Target, small ribosomal subunit protein bS6 from the Patescibacteria group: MAKHGFYAKIKVTFMQYELVLVVKVGSDIAKASEAVKDLLEKTGYSIAVNEDWGKKKLAYPLKKQTEGHYLYFTIAGTVNPNLLHTKFKQDESILRMLVVRKEEEQNNNQIVK

Starting antibody Fv, heavy chain (HC) and light chain (LC), each numbered sequentially: VH: EVQLVQSGAEVKKPGASVKVSCKASGYGIAVKATYWVRQAPGQGLEWIGEIFRYFGLRNFNEKFKSRATLTVDTSTSTAYLELSSLRSEDTAVYYCAREGKQDYWGQGTLVTVSS VL: DIQMTQSPSSLSASVGDRVTITCKASQNDDVIIAWFQQKPGKAPKGLIRSAVLLQSGVPSRFSGSGSGTDFTLTISSLQPEDFATYYCQQEYLDYITFGQGTKVEIK

Predicted starting complex, target first:
Amino acid sequence: MAKHGFYAKIKVTFMQYELVLVVKVGSDIAKASEAVKDLLEKTGYSIAVNEDWGKKKLAYPLKKQTEGHYLYFTIAGTVNPNLLHTKFKQDESILRMLVVRKEEEQNNNQIVK
Amino acid sequence: EVQLVQSGAEVKKPGASVKVSCKASGYGIAVKATYWVRQAPGQGLEWIGEIFRYFGLRNFNEKFKSRATLTVDTSTSTAYLELSSLRSEDTAVYYCAREGKQDYWGQGTLVTVSS
Amino acid sequence: DIQMTQSPSSLSASVGDRVTITCKASQNDDVIIAWFQQKPGKAPKGLIRSAVLLQSGVPSRFSGSGSGTDFTLTISSLQPEDFATYYCQQEYLDYITFGQGTKVEIK
């Protein structure tokens, strides 16, 4: 039975995302990576790619840090990973999380214009 | 093998406190979230809160926030729930759990609050 | 106050029946839905996570689906070991709530 119109009936689908985490230099990066992987998996994401991009200078300080250790993930899941920001609100080691939705190709021959 | 083993049954008087332990083996307790759930006799499941030590995360059901304390001791791989100012309606089985690709639950701890 | 409405509260069914249990989530976006089975005197056991993902070791007769705020657990062909109480769980912005449960009994 339909309730509240058509806009409330969005089917659950998997979407792909790129996730970049900037971790405080001096942190135990192995533990940071393990904790993030657990958080992603318990939330229902699958992890396709996990890369350690190493230490990089920041364009401006984050939480009083001038450098950060970059971790990269490609993930798939049913909800936008931006909801994960609340998990870090009291955390001192995660300086920033960036999420980019990867465009899902639905037709390889799709005509643009 | 992942295992969660809880402390034994407790009998308490109203106004007292109880501290339930949950010893984790087979994984690093600091890098996984630990959830606490209770179930009163004949009733459904009620979420109490969660702790994720690595992220400094503590979240509570508002019903318990003023009376519940969640901690983790990494040296003993043990999570703790402390509930203060006990009332008879706090009589329940208390569970710790770790949710994920596979979920793991402790065996439960019966806490009985009676005068 | 966040509320999950689970229905029905109980049902009677025979072995081989198709059983459907529903929950209404409090939000239509960014909710994480899970389903649990519990037998008397035992801890709950996870069946479905993230609305649609079958937990490891759970038989394929169990499935989950969702659209908008409506989420369902389906047992395609009920087996004797499936007589239990089933709970849905919602997580929204770190707040977790359970439905009130559905007791599945033998007819």
């Amino acid at each position: 039975m339909a309730k509240h119109g058509f806009y409330a009936k969005i089917k659950v689908t998997f979407m792909q995302y790129e996730l970049v985490l900037v971790v405080k230099v001096g942190s135990d990066i192995a533990k940071a990576s393990e904790a993030v992987k657990d958080l992603l998996e318990k939330t229902g994401y699958s992890i396709a790619v996990n890369e350690d991009w190493g230490k990089k200078k920041l364009a401006y300080p984050l939480k009083k840090q001038t450098e950060g250790h970059y971790l990269y993930f490609t993930i798939a899941g049913t909800v936008n990973p931006n909801l994960l920001h609340t998990k870090f609100k009291q955390d001192e080691s995660i300086l920033r999380m960036l999420v980019v939705r990867k465009e899902e190709e639905q037709n390889n021959n799709q005509i643009v214009k | 093998e992942v295992q969660l083993v809880q402390s034994g049954a407790e009998v308490k008087k109203p106004g007292a406190s109880v501290k339930v332990s949950c010893k984790a083996s087979g994984y690093g307790i600091a890098v996984k979230a630990t959830y606490w759930v209770r179930q009163a006799p004949g009733q459904g499941l009620e979420w109490i809160g969660e702790i994720f030590r690595y992220f400094g995360l503590r979240n509570f059901n508002e019903k318990f926030k003023s009376r519940a304390t969640l901690t983790v001791d990494t040296s003993t791989s043990t999570a703790y729930l402390e509930l203060s100012s006990l009332r008879s309606e706090d009589t329940a089985v208390y569970y710790c759990a770790r949710e994920g690709k596979q979920d793991y639950w402790g065996q439960g701890t019966l806490v009985t609050v009676s005068s | 106050d966040i509320q999950m409405t689970q229905s029905p509260s109980s049902l009677s069914a025979s072995v081989g029946d198709r059983v459907t249990i529903t929950c209404k989530a409090s939000q239509n976006d960014d909710v994480i839905i899970a389903w649990f089975q519990q037998k008397p005197g035992k801890a709950p056991k996870g069946l479905i996570r993230s609305a649609v993902l079958l937990q490891s070791g759970v038989p394929s007769r169990f499935s989950g689906s969702g659209s908008g705020t409506d989420f369902t657990l389906t047992i395609s062909s009920l087996q004797p070991e499936d007589f239990a109480t089933y709970y849905c769980q919602q997580e929204y912005l770190d707040y977790i709530t359970f439905g009130q449960g559905t007791k599945v009994e033998i007819k």

The site spanned two target helices and neighbouring loops. HC CDR-H1 and CDR-H2 lay along the helix bearing A35, D38, L39 and K42, while LC CDR-L3 reached K87 on the other helix and CDR-L2 met the loop carrying V12 and F14. All structures and outcomes here are a structural model's predictions, plausible but never measured.

## Design 1: CDR-H1 and CDR-H3

HC V31->L with HC E99->L outperformed the starting antibody in silico and became the baseline. The longer HC L31 kept target E34 and traded A35 for K31, while HC K32 gained a salt bridge to E34. HC position 99 only grazed target K42 before and after. Extra reach may have helped, but neither substitution was tested alone.

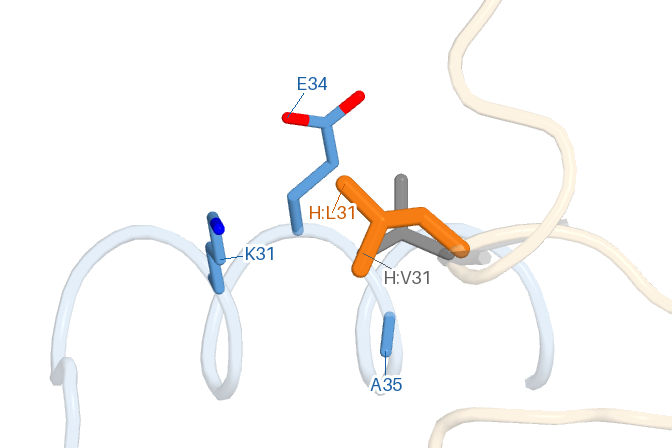
HC V31->L beside target K31, E34 and A35, with the old side chain gray, the new one orange and target residues blue. Dashes in these pictures mark polar contacts in a single prediction; the discussion ignores those that don't recur across predictions.

## Design 2: two leucines in CDR-H2

Predicted binding was sharply reduced by HC E50->L and HC F52->L. HC E50 had formed a salt bridge with target K87, and HC F52 had rested against A35. The model found no reliable placement, perhaps because leucine supplies neither the charge nor the broad ring.

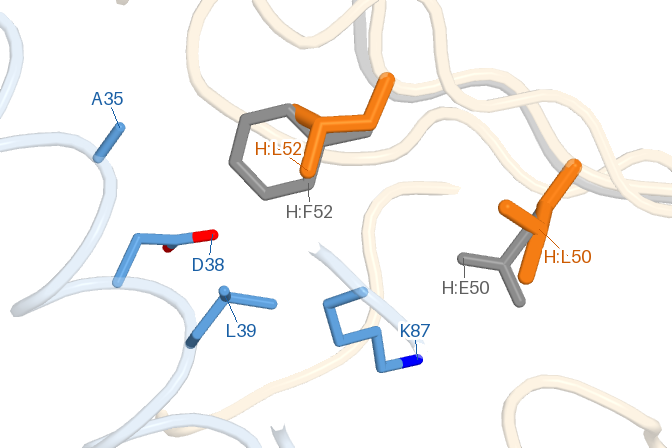
HC F52->L and E50->L, overlaid on the earlier pose, with target A35, D38, L39 and K87.

## Design 3: proline and valine

With HC K32->P and HC G56->V, the antibody was far less likely to bind, by the model. Proline could not keep the lysine's salt bridge to target E34; HC G56 had only brushed target Q90. Both substitutions restrict the backbone, which might explain why no convincing complex emerged.

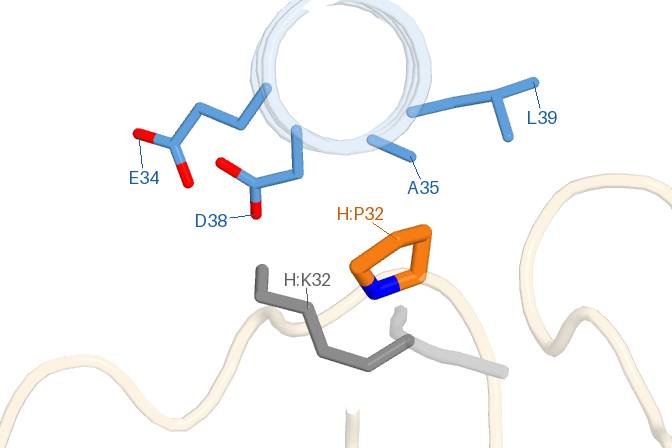
HC K32->P near target E34, A35, D38 and L39.

## Design 4: CDR-H2 and the LC framework

Combining HC F55->W and LC R49->T was predicted to be very harmful. HC F55 had nestled among target A35, V36, F88, D91 and I94, and LC R49 had hydrogen-bonded to the target E41 backbone. Tryptophan may have been too bulky, or threonine too short; the pose was too uncertain to say.

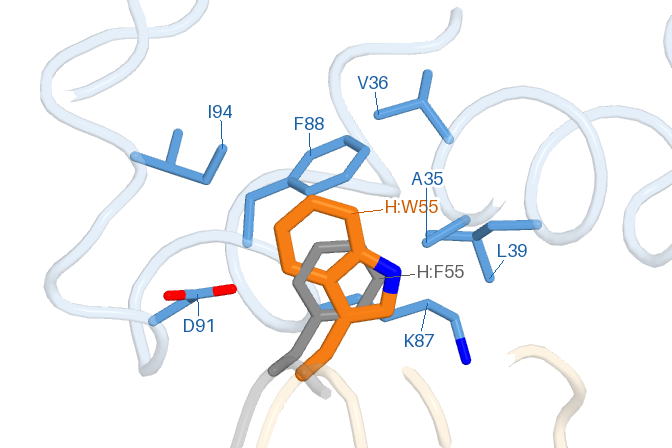
HC F55->W amid target A35, V36, L39, F88 and I94.

## Design 5: CDR-L2 and CDR-L3

LC V52->E plus LC D94->S underperformed badly in silico. The first put a charge where valine had touched hydrophobic target V12 and F14. The second removed an aspartate that had hydrogen-bonded to target T86 and paired with K87. Either could explain the lack of a dependable pose.

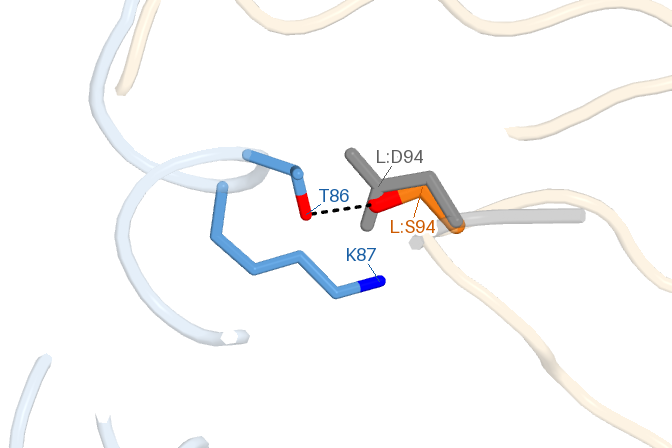
LC D94->S beside target T86 and K87.

## Design 6: arginine and leucine

HC Y35->R and HC F55->L greatly reduced predicted binding. Where tyrosine had grazed target K42, arginine brought a like charge close, although HC E50 gained a salt bridge to that lysine. HC L55 touched target A35, L39 and F88 but lost V36, D91 and I94, suggesting an underfilled pocket.

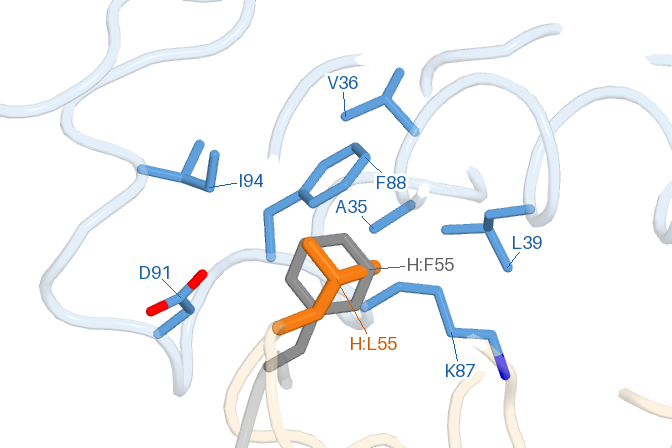
HC F55->L among target A35, V36, L39, F88 and I94.

## Design 7: arginine and isoleucine

Pairing HC Y35->R with HC F55->I also fell far below the baseline in silico. No trustworthy pose emerged. Arginine presumably still repelled target K42, and branched isoleucine may have been a poor substitute for the flat ring against target V36, F88 and I94.

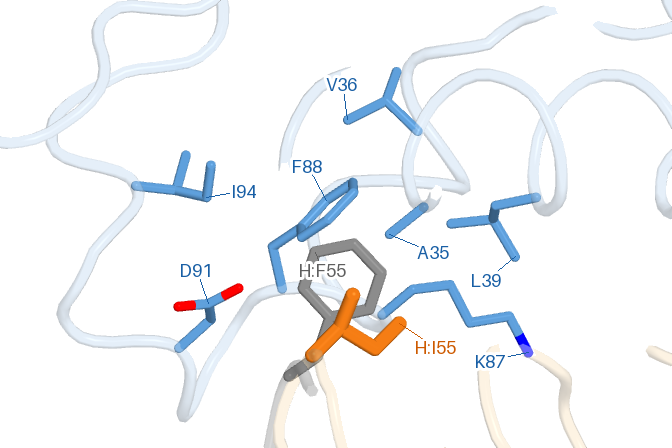
HC F55->I with target A35, V36, L39, F88 and I94.

## Design 8: CDR-H2 and CDR-L1

The model judged binding much less likely after HC Y54->V and LC D30->Y. HC Y54 had covered target K31, A32 and A35 and hydrogen-bonded to the A32 backbone, which valine's side chain cannot do. Tyrosine at LC 30 may also have crowded target L83, the aspartate's former partner, though the placement was unresolved.

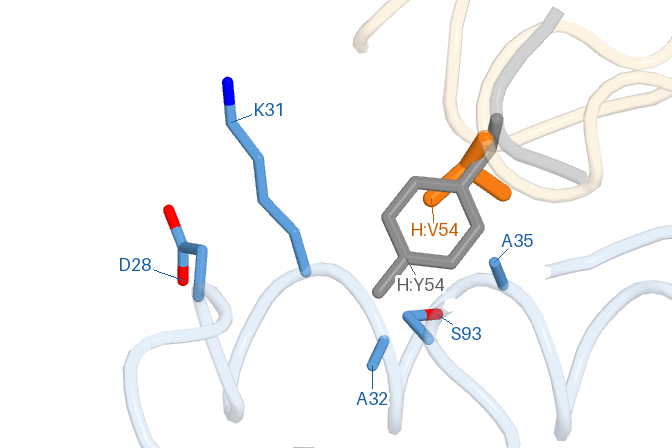
HC Y54->V near target K31, A32 and A35.

## Design 9: two charges

HC Y35->R together with HC G100->E was predicted to be strongly harmful. Both original residues had only skimmed target K42. Glutamate might have complemented that lysine, but target D38 was also nearby, and the model settled on no complex. The glutamate's own effect could not be separated from the arginine's.

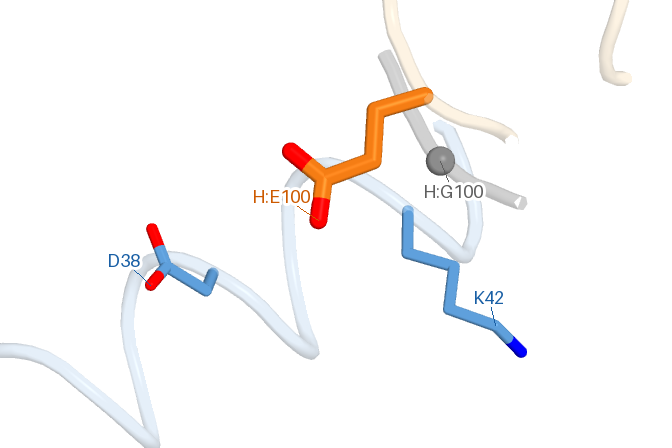
HC G100->E near target D38 and K42.

## Design 10: two leucines replaced

Predicted binding dropped steeply with HC L57->D and LC L93->S. HC L57 had leaned on target K87, while LC L93 had scarcely reached T86. No credible pose remained, which suggested that covering the lysine's hydrocarbon stem might matter more here than offering it another acid.

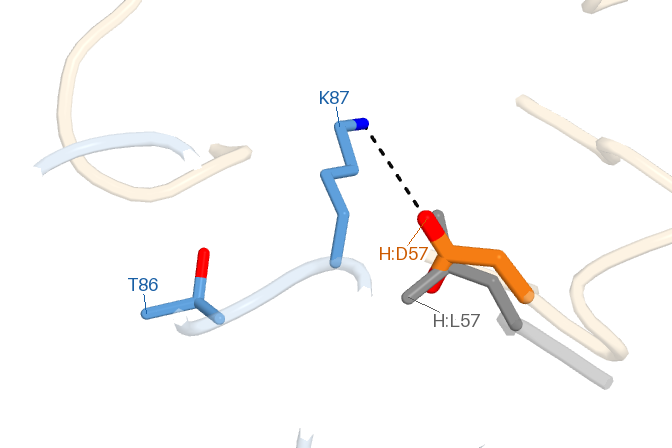
HC L57->D beside target T86 and K87.

## Design 11: histidine and isoleucine

HC K32->H and HC L57->I improved predicted binding, and both entered the baseline. Lysine had formed a salt bridge to target E34 and touched D38; histidine hydrogen-bonded to and packed against both. HC I57 kept the contact with target K87. HC A33 gained a backbone hydrogen bond to target D38, and HC E50 a salt bridge to K42, while CDR-L2 lost some contacts. A closer fit along the helix probably outweighed those losses.

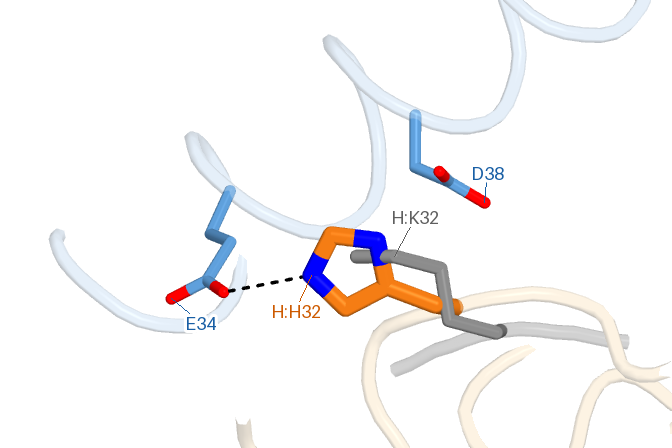
HC K32->H with target E34 and D38.

## Design 12: two basic residues

The design carrying HC F55->K and HC K101->R underperformed by a wide margin in silico, with no reliable pose. Arginine preserved the charge of a lysine that had touched target E41. The likelier problem was HC K55, a charge where phenylalanine had met target V36, L39 and F88.

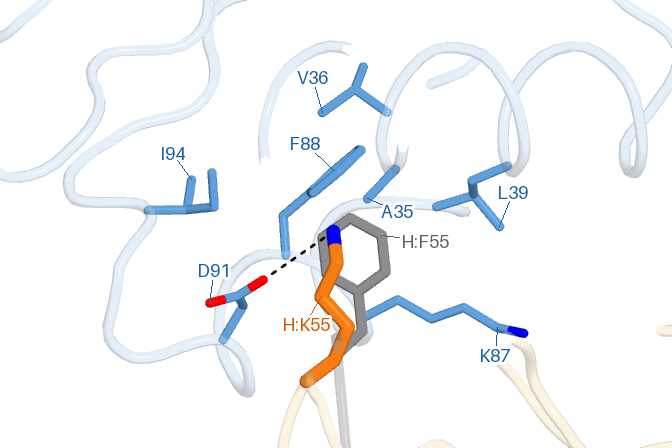
HC F55->K among target A35, V36, L39, F88 and D91.

## Design 13: two phenylalanines replaced

HC F52->D and HC F55->L made binding far less likely, by the model. HC F52 had spanned target A35, D38, L39 and K42, whereas aspartate held no lasting contact. HC L55 again missed target V36 and D91. CDR-H1 lost hydrogen bonds to target E34 and D38, suggesting that the rings supported the neighbouring loop's grip.

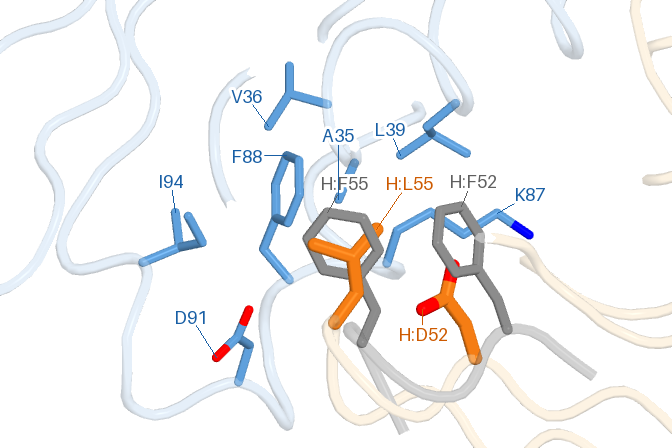
HC F55->L and F52->D with target A35, V36, L39 and F88.

## Design 14: CDR-H1 and CDR-L2

HC G28->N with LC V52->L was predicted to be helpful and gave the new baseline. Valine had by then touched only target F14; leucine reached V12, T13, F14 and T78. HC N28 just brushed target K31, where glycine had made no stable contact, and HC L31 added target A35. The contacts pointed to LC L52, though its effect was not isolated.

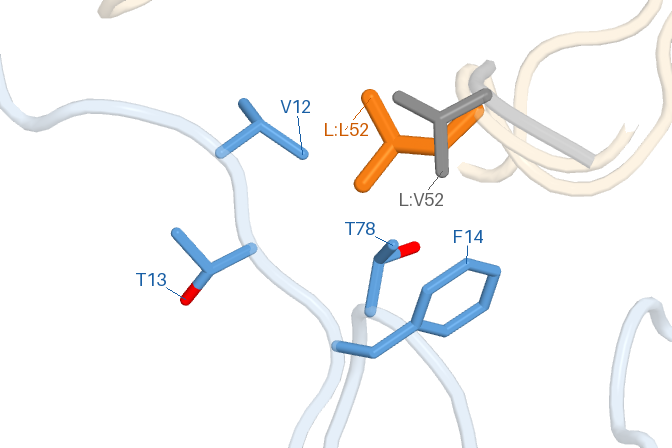
LC V52->L against target V12, T13, F14 and T78.

## Design 15: two LC arginines

LC I32->R and LC L52->R severely reduced predicted binding. LC I32 had sat against target T43 and V79, and LC L52 against the V12 to F14 loop and T78. The model could not place the variant, plausibly because these uncharged patches offered arginine no compensation for shedding water.

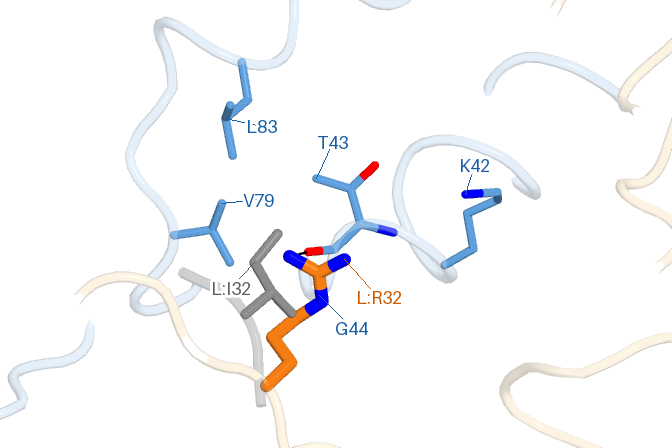
LC I32->R near target T43, V79 and L83.

## Design 16: aspartate and alanine

HC H32->D plus HC G100->A was predicted to be very harmful. Aspartate lost the histidine's hydrogen bonds to target E34 and D38 and put a like charge beside D38, the probable cause. HC A33 also lost its backbone bond to D38. HC A100, like glycine, only grazed target E41 and K42.

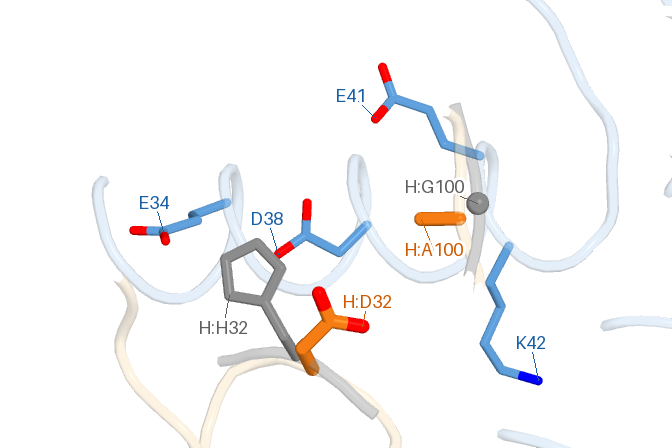
HC H32->D and G100->A with target E34, D38, E41 and K42.

## What the predictions favor

Design 14 was the best overall, with a confidently modelled interface, and far outperformed the start in silico. It carried HC G28->N, V31->L, K32->H, L57->I and E99->L, plus LC V52->L.

Final sequence: VH: EVQLVQSGAEVKKPGASVKVSCKASGYNIALHATYWVRQAPGQGLEWIGEIFRYFGIRNFNEKFKSRATLTVDTSTSTAYLELSSLRSEDTAVYYCARLGKQDYWGQGTLVTVSS VL: DIQMTQSPSSLSASVGDRVTITCKASQNDDVIIAWFQQKPGKAPKGLIRSALLLQSGVPSRFSGSGSGTDFTLTISSLQPEDFATYYCQQEYLDYITFGQGTKVEIK

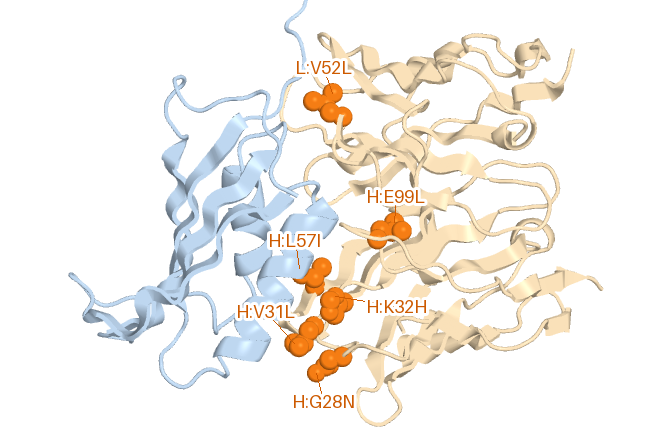
The final complex, target pale blue and binder pale orange, with side chains that differ from the start as orange spheres.

Because substitutions came in pairs, the preferences at single positions are inferences. The predictions favor aromatics at HC 52, 54 and 55 along the target helix, particularly phenylalanine at HC 55 against V36, L39, F88 and I94. They favor histidine at HC 32 to hydrogen-bond with target E34 and D38, and aliphatic side chains at HC 31, HC 57, LC 32 and LC 52. Acids at HC 50, LC 91 and LC 94 suit target K42 and K87. The LC framework also met the target in the final model, with backbone bonds from LC G66 and G68 to target V12 and I10, though neither glycine was varied.

The changes to avoid, by these predictions, are replacing the CDR-H2 rings, placing arginine at HC 35 beside target K42, putting aspartate or proline at HC 32, and introducing charges at the hydrophobic contacts.